# Mutating a minibinder against the Salinicoccus YueH-like protein

The target was the YueH-like protein from Salinicoccus, possibly a single domain of it.

Target sequence: MLQIQTSINDARMPVFIFPHEERNTYIVSIPDMNFSLEYSRALTEADQAEEIVLHLFNVMDEAACEAVARDITRATSTK

Starting minibinder sequence: MSEEEFLAALRELPGDADDPAFRAQLVNNFMYYVLGNLEELSEADVEDIHAAVRAELSPEQQAVFEEVFGDLVEWWREQRS

The two are predicted to dock like this:
């Protein structure tokens, strides 16, 4: 499992990224935002970022969504 | 969050075990619980939680929980060492 720090509304908070091998997915958890999402690891990096942005958009503005999605996809790419 | 609150939250999850929201929310609730109790949880406490969770979930939900639980527990152990 990966853990990163991200900035949301000028607050730093942990993001947990759980590689779910049996389903070939990532599960993202941001407990401080009560946010969670499961998405396929088979998606391209760009499509993974888009999936994350679409779900984050419910809880933050577009610029923040894109920044957080980049932090997450960068972390999963360097694995 | 307390053990009772965590177990109550499990009962509120989507009933369909194939729903990605069930898996994602299960992981999120477990992370929230463990982070709040990181120093206080023992191996015996985690074993008791495992048994209690199995009692609350349907067979299909239980199978999904077993897919993720081992890795979550391993992460928790790494934080304590």
């Amino acid at each position: 499992m990966l853990q990163i720090q991200t900035s949301i509304n000028d607050a730093r908070m942990p993001v947990f990224i759980f590689p779910h091998e049996e389903r070939n997915t990532y599960i993202v958890s941001i407990p401080d935002m009560n946010f969670s999402l499961e998405y396929s690891r088979a998606l391209t990096e760009a499509d993974q970022a888009e999936e994350i942005v679409l779900h984050l958009f419910n809880v933050m503005d577009e610029a923040a969504c894109e920044a957080v999605a980049r932090d997450i996809t960068r972390a999963t790419s360097t694995k | 969050m307390s053990e009772e609150e965590f177990l109550a939250a499990l009962r509120e999850l989507p009933g369909d075990a194939d729903d990605p929201a069930f898996r994602a929310q299960l992981v999120n609730n477990f992370m929230y619980y463990v982070l709040g109790n990181l120093e206080e949880l023992s191996e015996a406490d985690v074993e008791d939680i495992h048994a209690a969770v199995r009692a609350e979930l349907s067979p299909e939900q239980q199978a999904v929980f077993e897919e993720v639980f081992g890795d979550l527990v391993e992460w928790w152990r790494e934080q304590r060492s």

All structures and binding effects described here are computed estimates that only experiments could confirm.

## Trial 1: Leu35 to Tyr, Asp71 to Arg

When introduced into the starting binder, Leu35 to Tyr and Asp71 to Arg improved predicted binding. On helix 2, Leu35 had rested against target Phe16, and the larger tyrosine kept that contact while reaching target Pro14. On helix 4, Arg71 lay against target Phe18 as the aspartate had, and added a hydrogen bond to the backbone of target Pro19. Longer reach at either position could explain the gain. Both mutations were carried forward in the current lead.

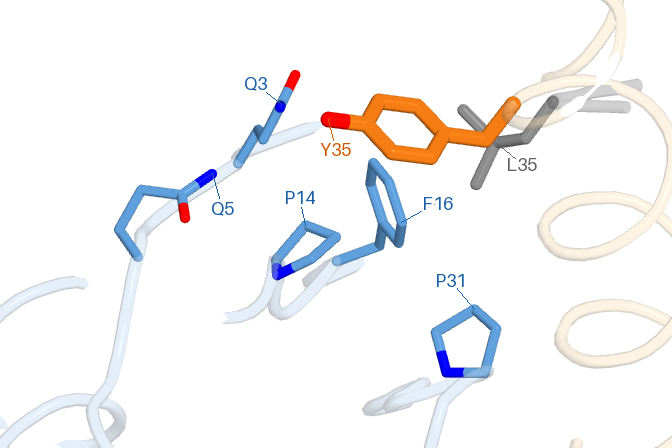
Leu35 to Tyr near target Pro14 and Phe16, with the old side chain in gray, the new one in orange and target residues in blue. Only one of the repeated predictions is pictured each time, with dashes for its possible hydrogen bonds; some don't hold up in repeat predictions, and the text doesn't count them.

## Trial 2: Arg23 to Gln, Leu72 to Lys

For the variant combining Arg23 to Gln and Leu72 to Lys, the predicted result was a large loss of binding relative to the current lead. Binder Arg23, on helix 2, had formed a salt bridge with target Glu38, while Leu72 on helix 4 had touched target Phe18. The variant could not be placed reliably on the target. Removing a charge pair and putting a charge into a hydrophobic contact were both plausible causes, and neither mutation was kept.

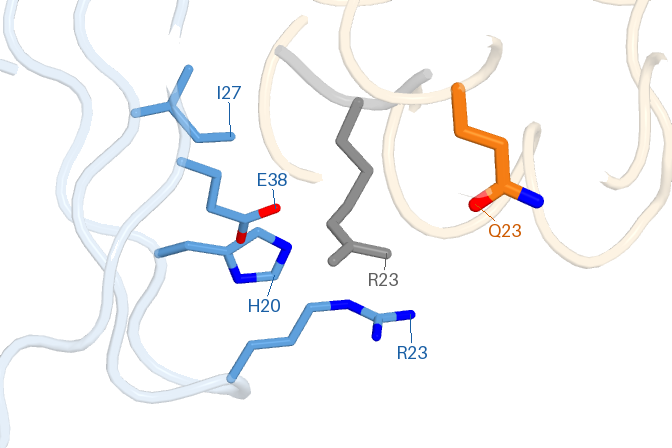
Arg23 to Gln, overlaid on the earlier design's pose, near target Arg23 and Glu38.

## Trial 3: Ala24 to Leu, Glu67 to Ile

Ala24 to Leu with Glu67 to Ile led to a large loss in predicted affinity. On helix 2, Leu24 kept alanine's contacts with target Ser36 and Leu37 and reached Glu38, but binder Asn28 stopped packing against target Ser29 and Ser36, perhaps displaced by the added bulk. On helix 4, Ile67 still touched target His20 but lacked glutamate's hydrogen bond to it and its salt bridge with target Arg23. Either change might have been responsible, and both were dropped.

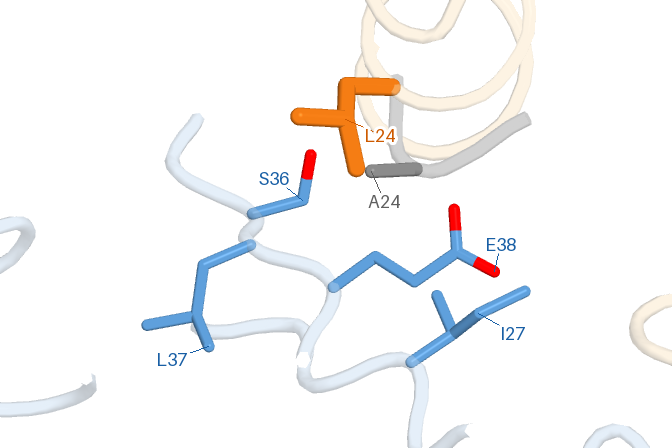
Ala24 to Leu beside target Ser36, Leu37 and Glu38.

## Trial 4: Gln25 to Ala, Asn28 to Thr

Judged against the current lead, the variant with Gln25 to Ala and Asn28 to Thr had a far looser predicted hold. Both positions lay on helix 2. Gln25 had made a backbone hydrogen bond to target Ser36, which Ala25 only grazed, and binder Ala24 lost its own bond to that serine. Thr28 kept asparagine's hydrogen bond to target Ser29 but traded the one to Asn34 for one to the Phe35 backbone. The shorter, branched threonine may have fitted this polar patch poorly. The pair was discarded.

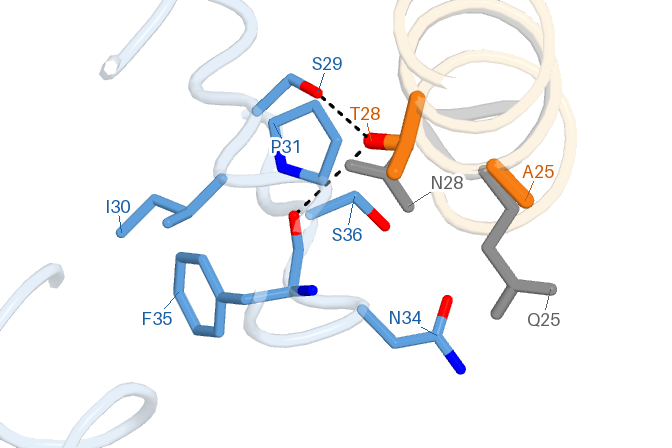
Asn28 to Thr and Gln25 to Ala near target Ser29, Asn34, Phe35 and Ser36.

## Trial 5: Arg23 to Glu, Tyr35 to Asp, Trp75 to Arg

The computed effect of Arg23 to Glu, Tyr35 to Asp and Trp75 to Arg was strongly unfavorable for binding, and the lead stood. No dependable model of the complex emerged. In the lead, Tyr35 had covered target Pro14 and Phe16, and Trp75 on helix 4 had covered target Met1 and Phe16. Charged replacements would be expected to suit that nonpolar surface less well, and binder Glu23 might repel target Glu38, but these effects could not be separated.

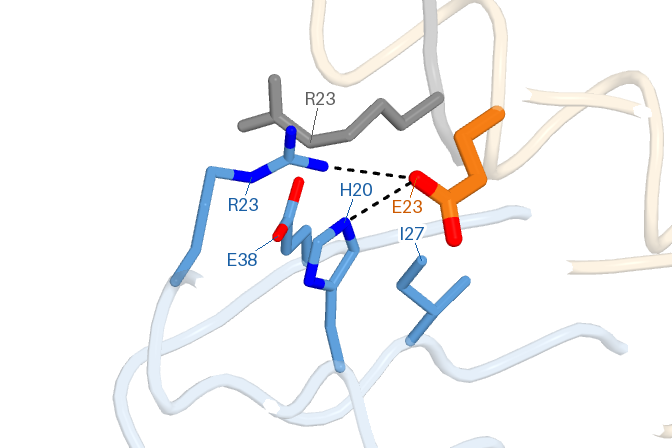
Arg23 to Glu near target Arg23 and Glu38.

## Trial 6: Arg23 to Tyr, Trp75 to Val

When introduced together, Arg23 to Tyr and Trp75 to Val severely impaired predicted binding and were rejected. The binder's position on the target was again uncertain. Tyrosine could not replace the salt bridge to target Glu38, and valine was probably too small to span target Met1 and Phe16 as tryptophan had.

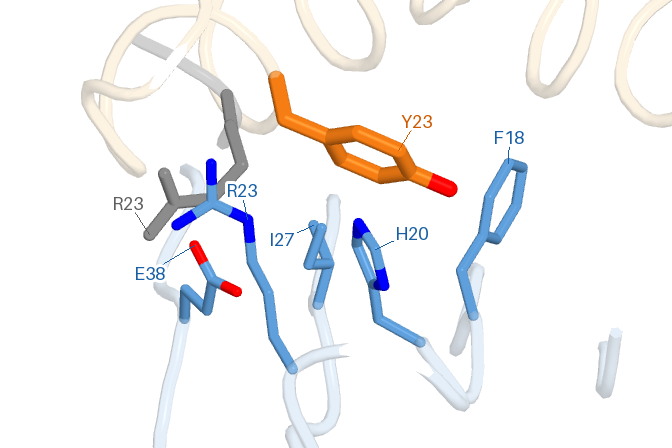
Arg23 to Tyr near target His20, Ile27 and Glu38.

## Trial 7: Asn28 to His

Binding was examined for Asn28 to His alone, and the prediction was a loss relative to the current lead. Histidine preserved the hydrogen bonds to target Ser29 and Asn34, added one to the Phe35 backbone, and shifted its packing from Ser29 toward Pro31 and Asn34. Binder Ala24, however, lost its backbone bond to target Ser36. Taken with the threonine variant, this suggested that asparagine's size and shape mattered more than extra contacts. Asn28 stayed.

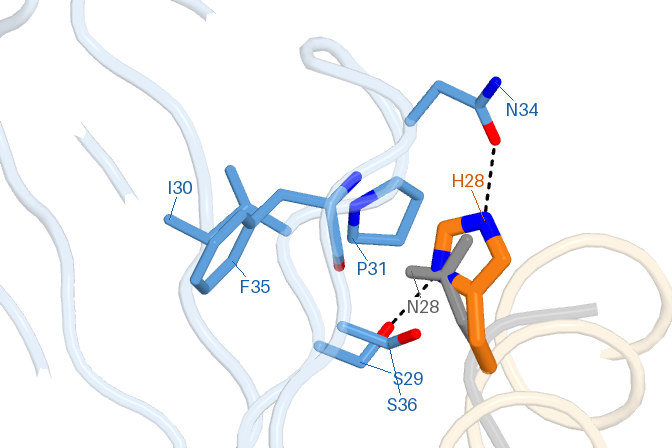
Asn28 to His among target Ser29, Pro31, Asn34, Phe35 and Ser36.

## Trial 8: Tyr32 to His, Tyr35 to Asp

Tyr32 to His with Tyr35 to Asp left predicted affinity about level with the lead. On helix 2, His32 leaned on target Pro31 as the tyrosine ring had. Asp35 lost target Pro14 but still met Phe16. This tolerance suggested that the loss in trial 5 owed more to binder positions 23 or 75 than to Asp35. The lead kept both tyrosines.

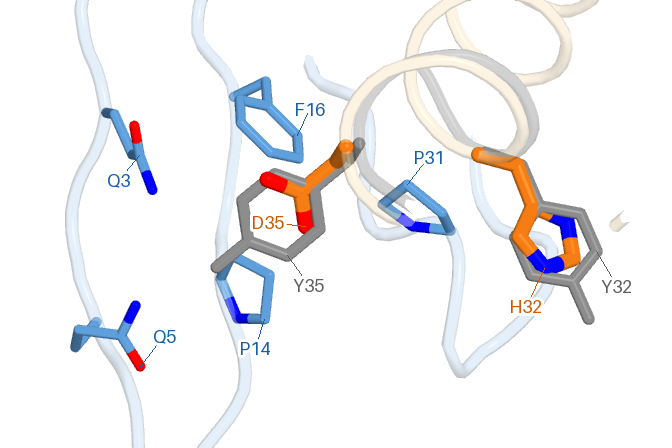
Tyr35 to Asp and Tyr32 to His near target Pro14, Phe16 and Pro31.

## Trial 9: Glu67 to Arg, Val68 to His, Leu72 to Ile

Judged against the current lead, the variant with Glu67 to Arg, Val68 to His and Leu72 to Ile had a far firmer predicted hold. Arg67 stayed against target His20, giving up glutamate's hydrogen bond to it, and switched the salt bridge from target Arg23 to Glu22. His68 retained valine's contact with target Phe18 while also packing against and hydrogen bonding to His20, as a polar ring can. Ile72, like leucine, met target Phe18.

Binder Val27 and Met31 also gained contact with target Phe18, and binder Asp18 paired with target Arg23. Some contacts disappeared, including the bond from Ala24 to target Ser36, which was therefore apparently dispensable. A closer fit around target Phe18 and His20 may have explained the gain. All three mutations entered the lead.

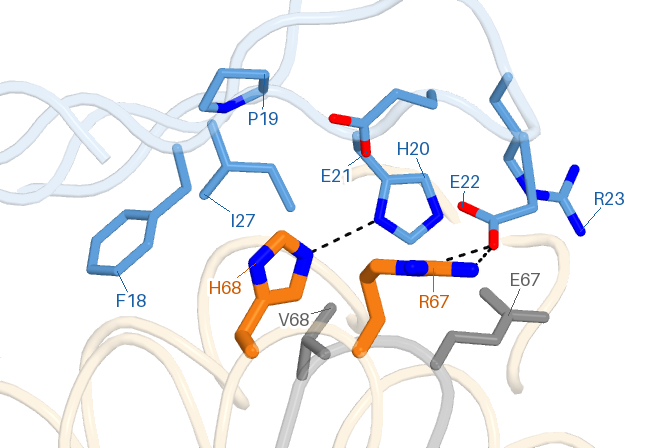
Glu67 to Arg and Val68 to His near target Phe18, His20, Glu22 and Arg23.

## Trial 10: Arg71 to Asp

The computed effect of Arg71 to Asp, which restored the starting residue, was favorable for binding. Arginine's hydrogen bond to the target Pro19 backbone and its salt bridge with Glu21 gave way to an aspartate contact with target Met1. Binder Tyr32 gained contact with target Asn34, and Tyr35 with target Asp32, while binder Asp18 lost its salt bridge. The local contacts did not readily explain the gain, though helix 2 may have settled more closely. Asp71 was carried forward.

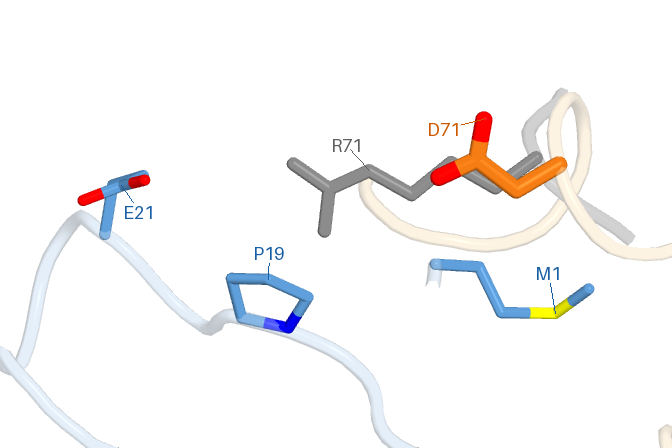
Arg71 to Asp near target Met1, Pro19 and Glu21.

## Trial 11: Arg67 to Glu

When introduced into this lead, Arg67 to Glu had essentially no effect on predicted binding. The salt bridge with target Glu22 became a close approach of like charges, but glutamate hydrogen bonded to target His20 and the Glu21 backbone, perhaps in compensation. This pointed toward His68, Ile72 or both as the main source of the gain in trial 9. Arg67 remained.

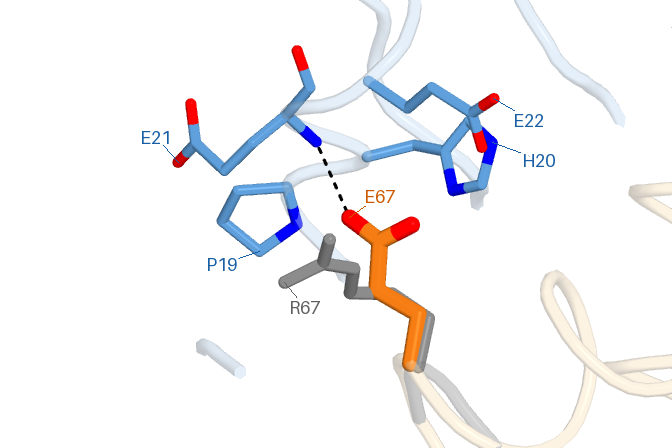
Arg67 to Glu beside target His20, Glu21 and Glu22.

## Trial 12: Ala17 to Pro, Arg23 to Lys, Asp71 to Glu

For Ala17 to Pro, Arg23 to Lys and Asp71 to Glu together, the predicted result was a loss of binding relative to the current lead. Ala17, in a binder loop, had brushed target Arg23, whereas proline made no lasting contact. Lys23 preserved the salt bridge with target Glu38, and Glu71 added a hydrogen bond to the target Met1 backbone, although binder Tyr32 lost touch with target Asn34. These contacts offered no clear cause, and proline may have strained the loop. None of the mutations was kept.

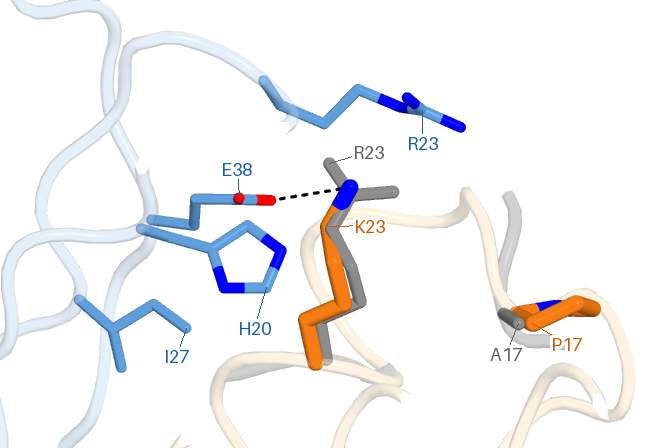
Arg23 to Lys and Ala17 to Pro near target His20, Arg23 and Glu38.

## Trial 13: Tyr32 to Gln

Tyr32 to Gln gave approximate parity in predicted affinity. Glutamine lay against target Pro31 and Asn34 as tyrosine had, and hydrogen bonded to the Pro31 backbone and to Asn34. Binder Arg23 meanwhile lost its packing against target Glu38. New hydrogen bonds must compete with water, so they may only have offset the missing ring. The lead retained Tyr32.

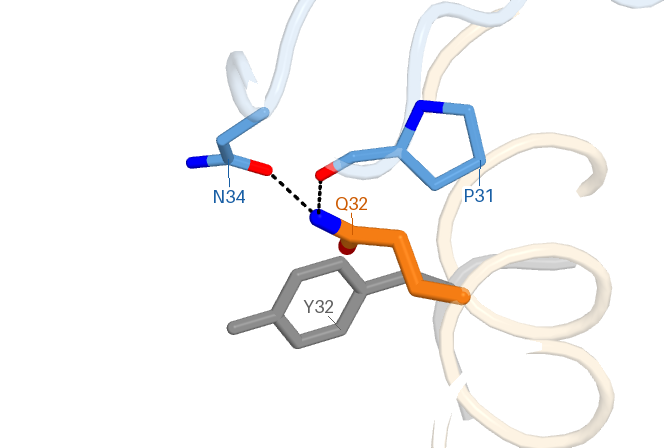
Tyr32 to Gln beside target Pro31 and Asn34.

## Trial 14: Phe22 to Ser, Tyr32 to Gln

Compared with the current lead, the variant with Phe22 to Ser and Tyr32 to Gln had a looser predicted hold and was set aside. Gln32 repeated the contacts it had made alone, implicating Ser22. Neither residue at that helix 2 position consistently touched the target, so the cost was probably indirect. Phenylalanine may have supported the binder's own fold in a way that a small polar side chain could not.

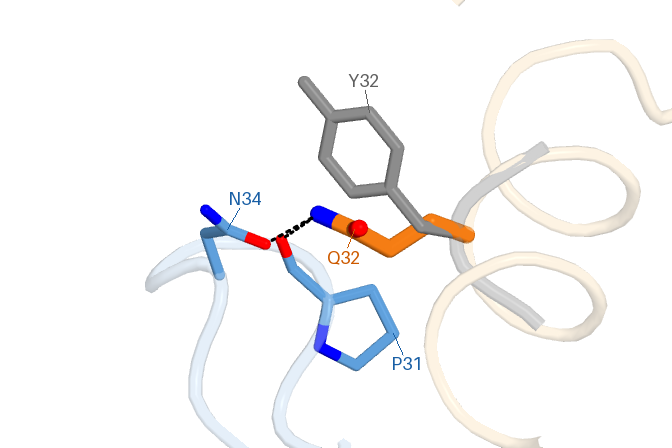
Tyr32 to Gln with target Pro31 and Asn34.

## Trial 15: Tyr32 to Gln, Asp48 to Glu, Ala63 to Glu

The computed effect of Tyr32 to Gln, Asp48 to Glu and Ala63 to Glu was roughly neutral for binding. Gln32 again bonded to target Pro31 and Asn34. Binder positions 48 on helix 3 and 63 on helix 4 had no persistent target contact before or after, and glutamate generally suits helices, which could explain the tolerance. The lead was unchanged.

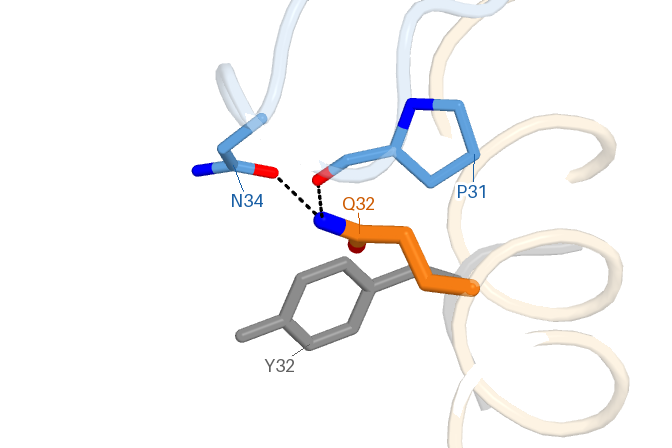
Tyr32 to Gln near target Pro31 and Asn34.

## Trial 16: Met31 to Ala

When introduced alone, Met31 to Ala impaired predicted binding. Methionine had extended from helix 2 to target Phe16 and Phe18, whereas alanine reached neither and scarcely met Ser29. Other contacts lapsed too, including a hydrogen bond from binder Trp75 to target Gln3. The truncation probably left a gap over the aromatic rings, and Met31 was retained.

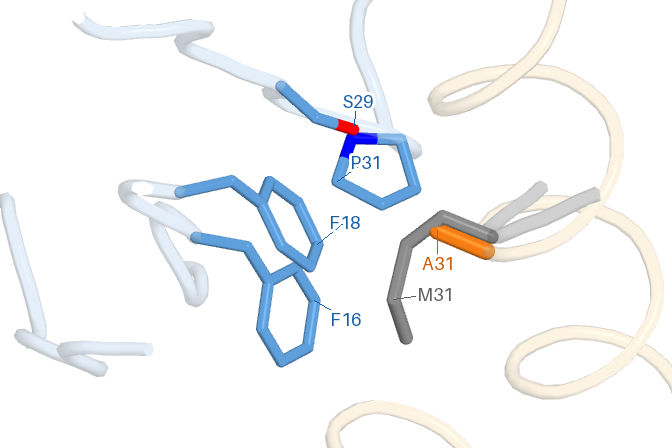
Met31 to Ala near target Phe16, Phe18 and Ser29.

## Trial 17: Ala17 to Asp, Met31 to Tyr

Binding was examined for Ala17 to Asp with Met31 to Tyr, and the prediction was a large loss relative to the current lead. No trustworthy bound arrangement was found. Since Ala17 had hardly touched the target, a rigid tyrosine crowding target Phe16 and Phe18 seemed the likelier cause, although an effect on the binder loop could not be excluded. Both mutations were dropped.

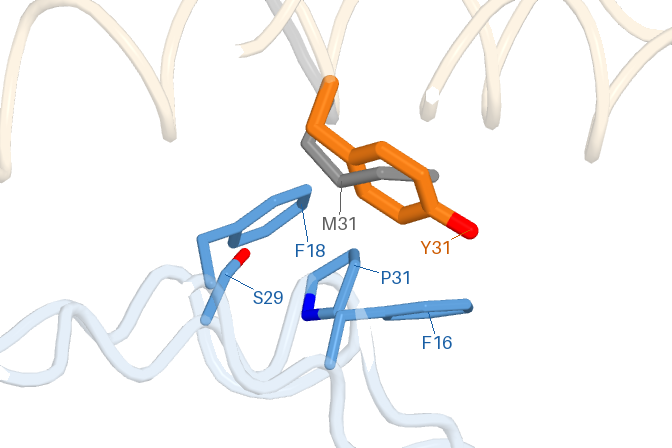
Met31 to Tyr near target Phe16 and Phe18.

## The final design and what the target favored

The best design came from trial 10 and was predicted to bind far better than the start, with a confidently modelled interface. It carried Leu35 to Tyr, Glu67 to Arg, Val68 to His and Leu72 to Ile, with position 71 back at aspartate.

Final sequence: MSEEEFLAALRELPGDADDPAFRAQLVNNFMYYVYGNLEELSEADVEDIHAAVRAELSPEQQAVFERHFGDIVEWWREQRS

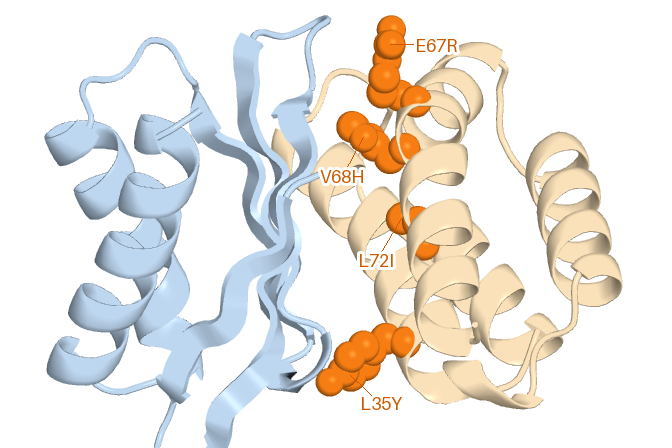
The final complex, with the target in pale blue, the binder in pale orange and side chains that differ from the start as orange spheres.

The predictions favored hydrophobic cover over target Phe16 and Phe18, supplied from helices 2 and 4 by binder Val27, Ile72, Trp75 and a long, flexible Met31. Around this patch they favored well-fitted polar partners: Asn28 for target Ser29 and Asn34, His68 for target His20, and binder Arg23 for target Glu38. Support for binder positions 23, 68, 72 and 75 came only from combined mutations, and Val27 was never varied.

Binder positions 32, 35 and 67 were more forgiving, the last accepting either charge, while aspartate was preferred to arginine at 71 once helix 4 had been remodelled. The predictions argued against shrinking Met31, replacing Asn28, or making Phe22 small and polar. More tentatively, they argued against added bulk at 24 or 31, a charge at 72, and giving up binder Arg23 or Trp75.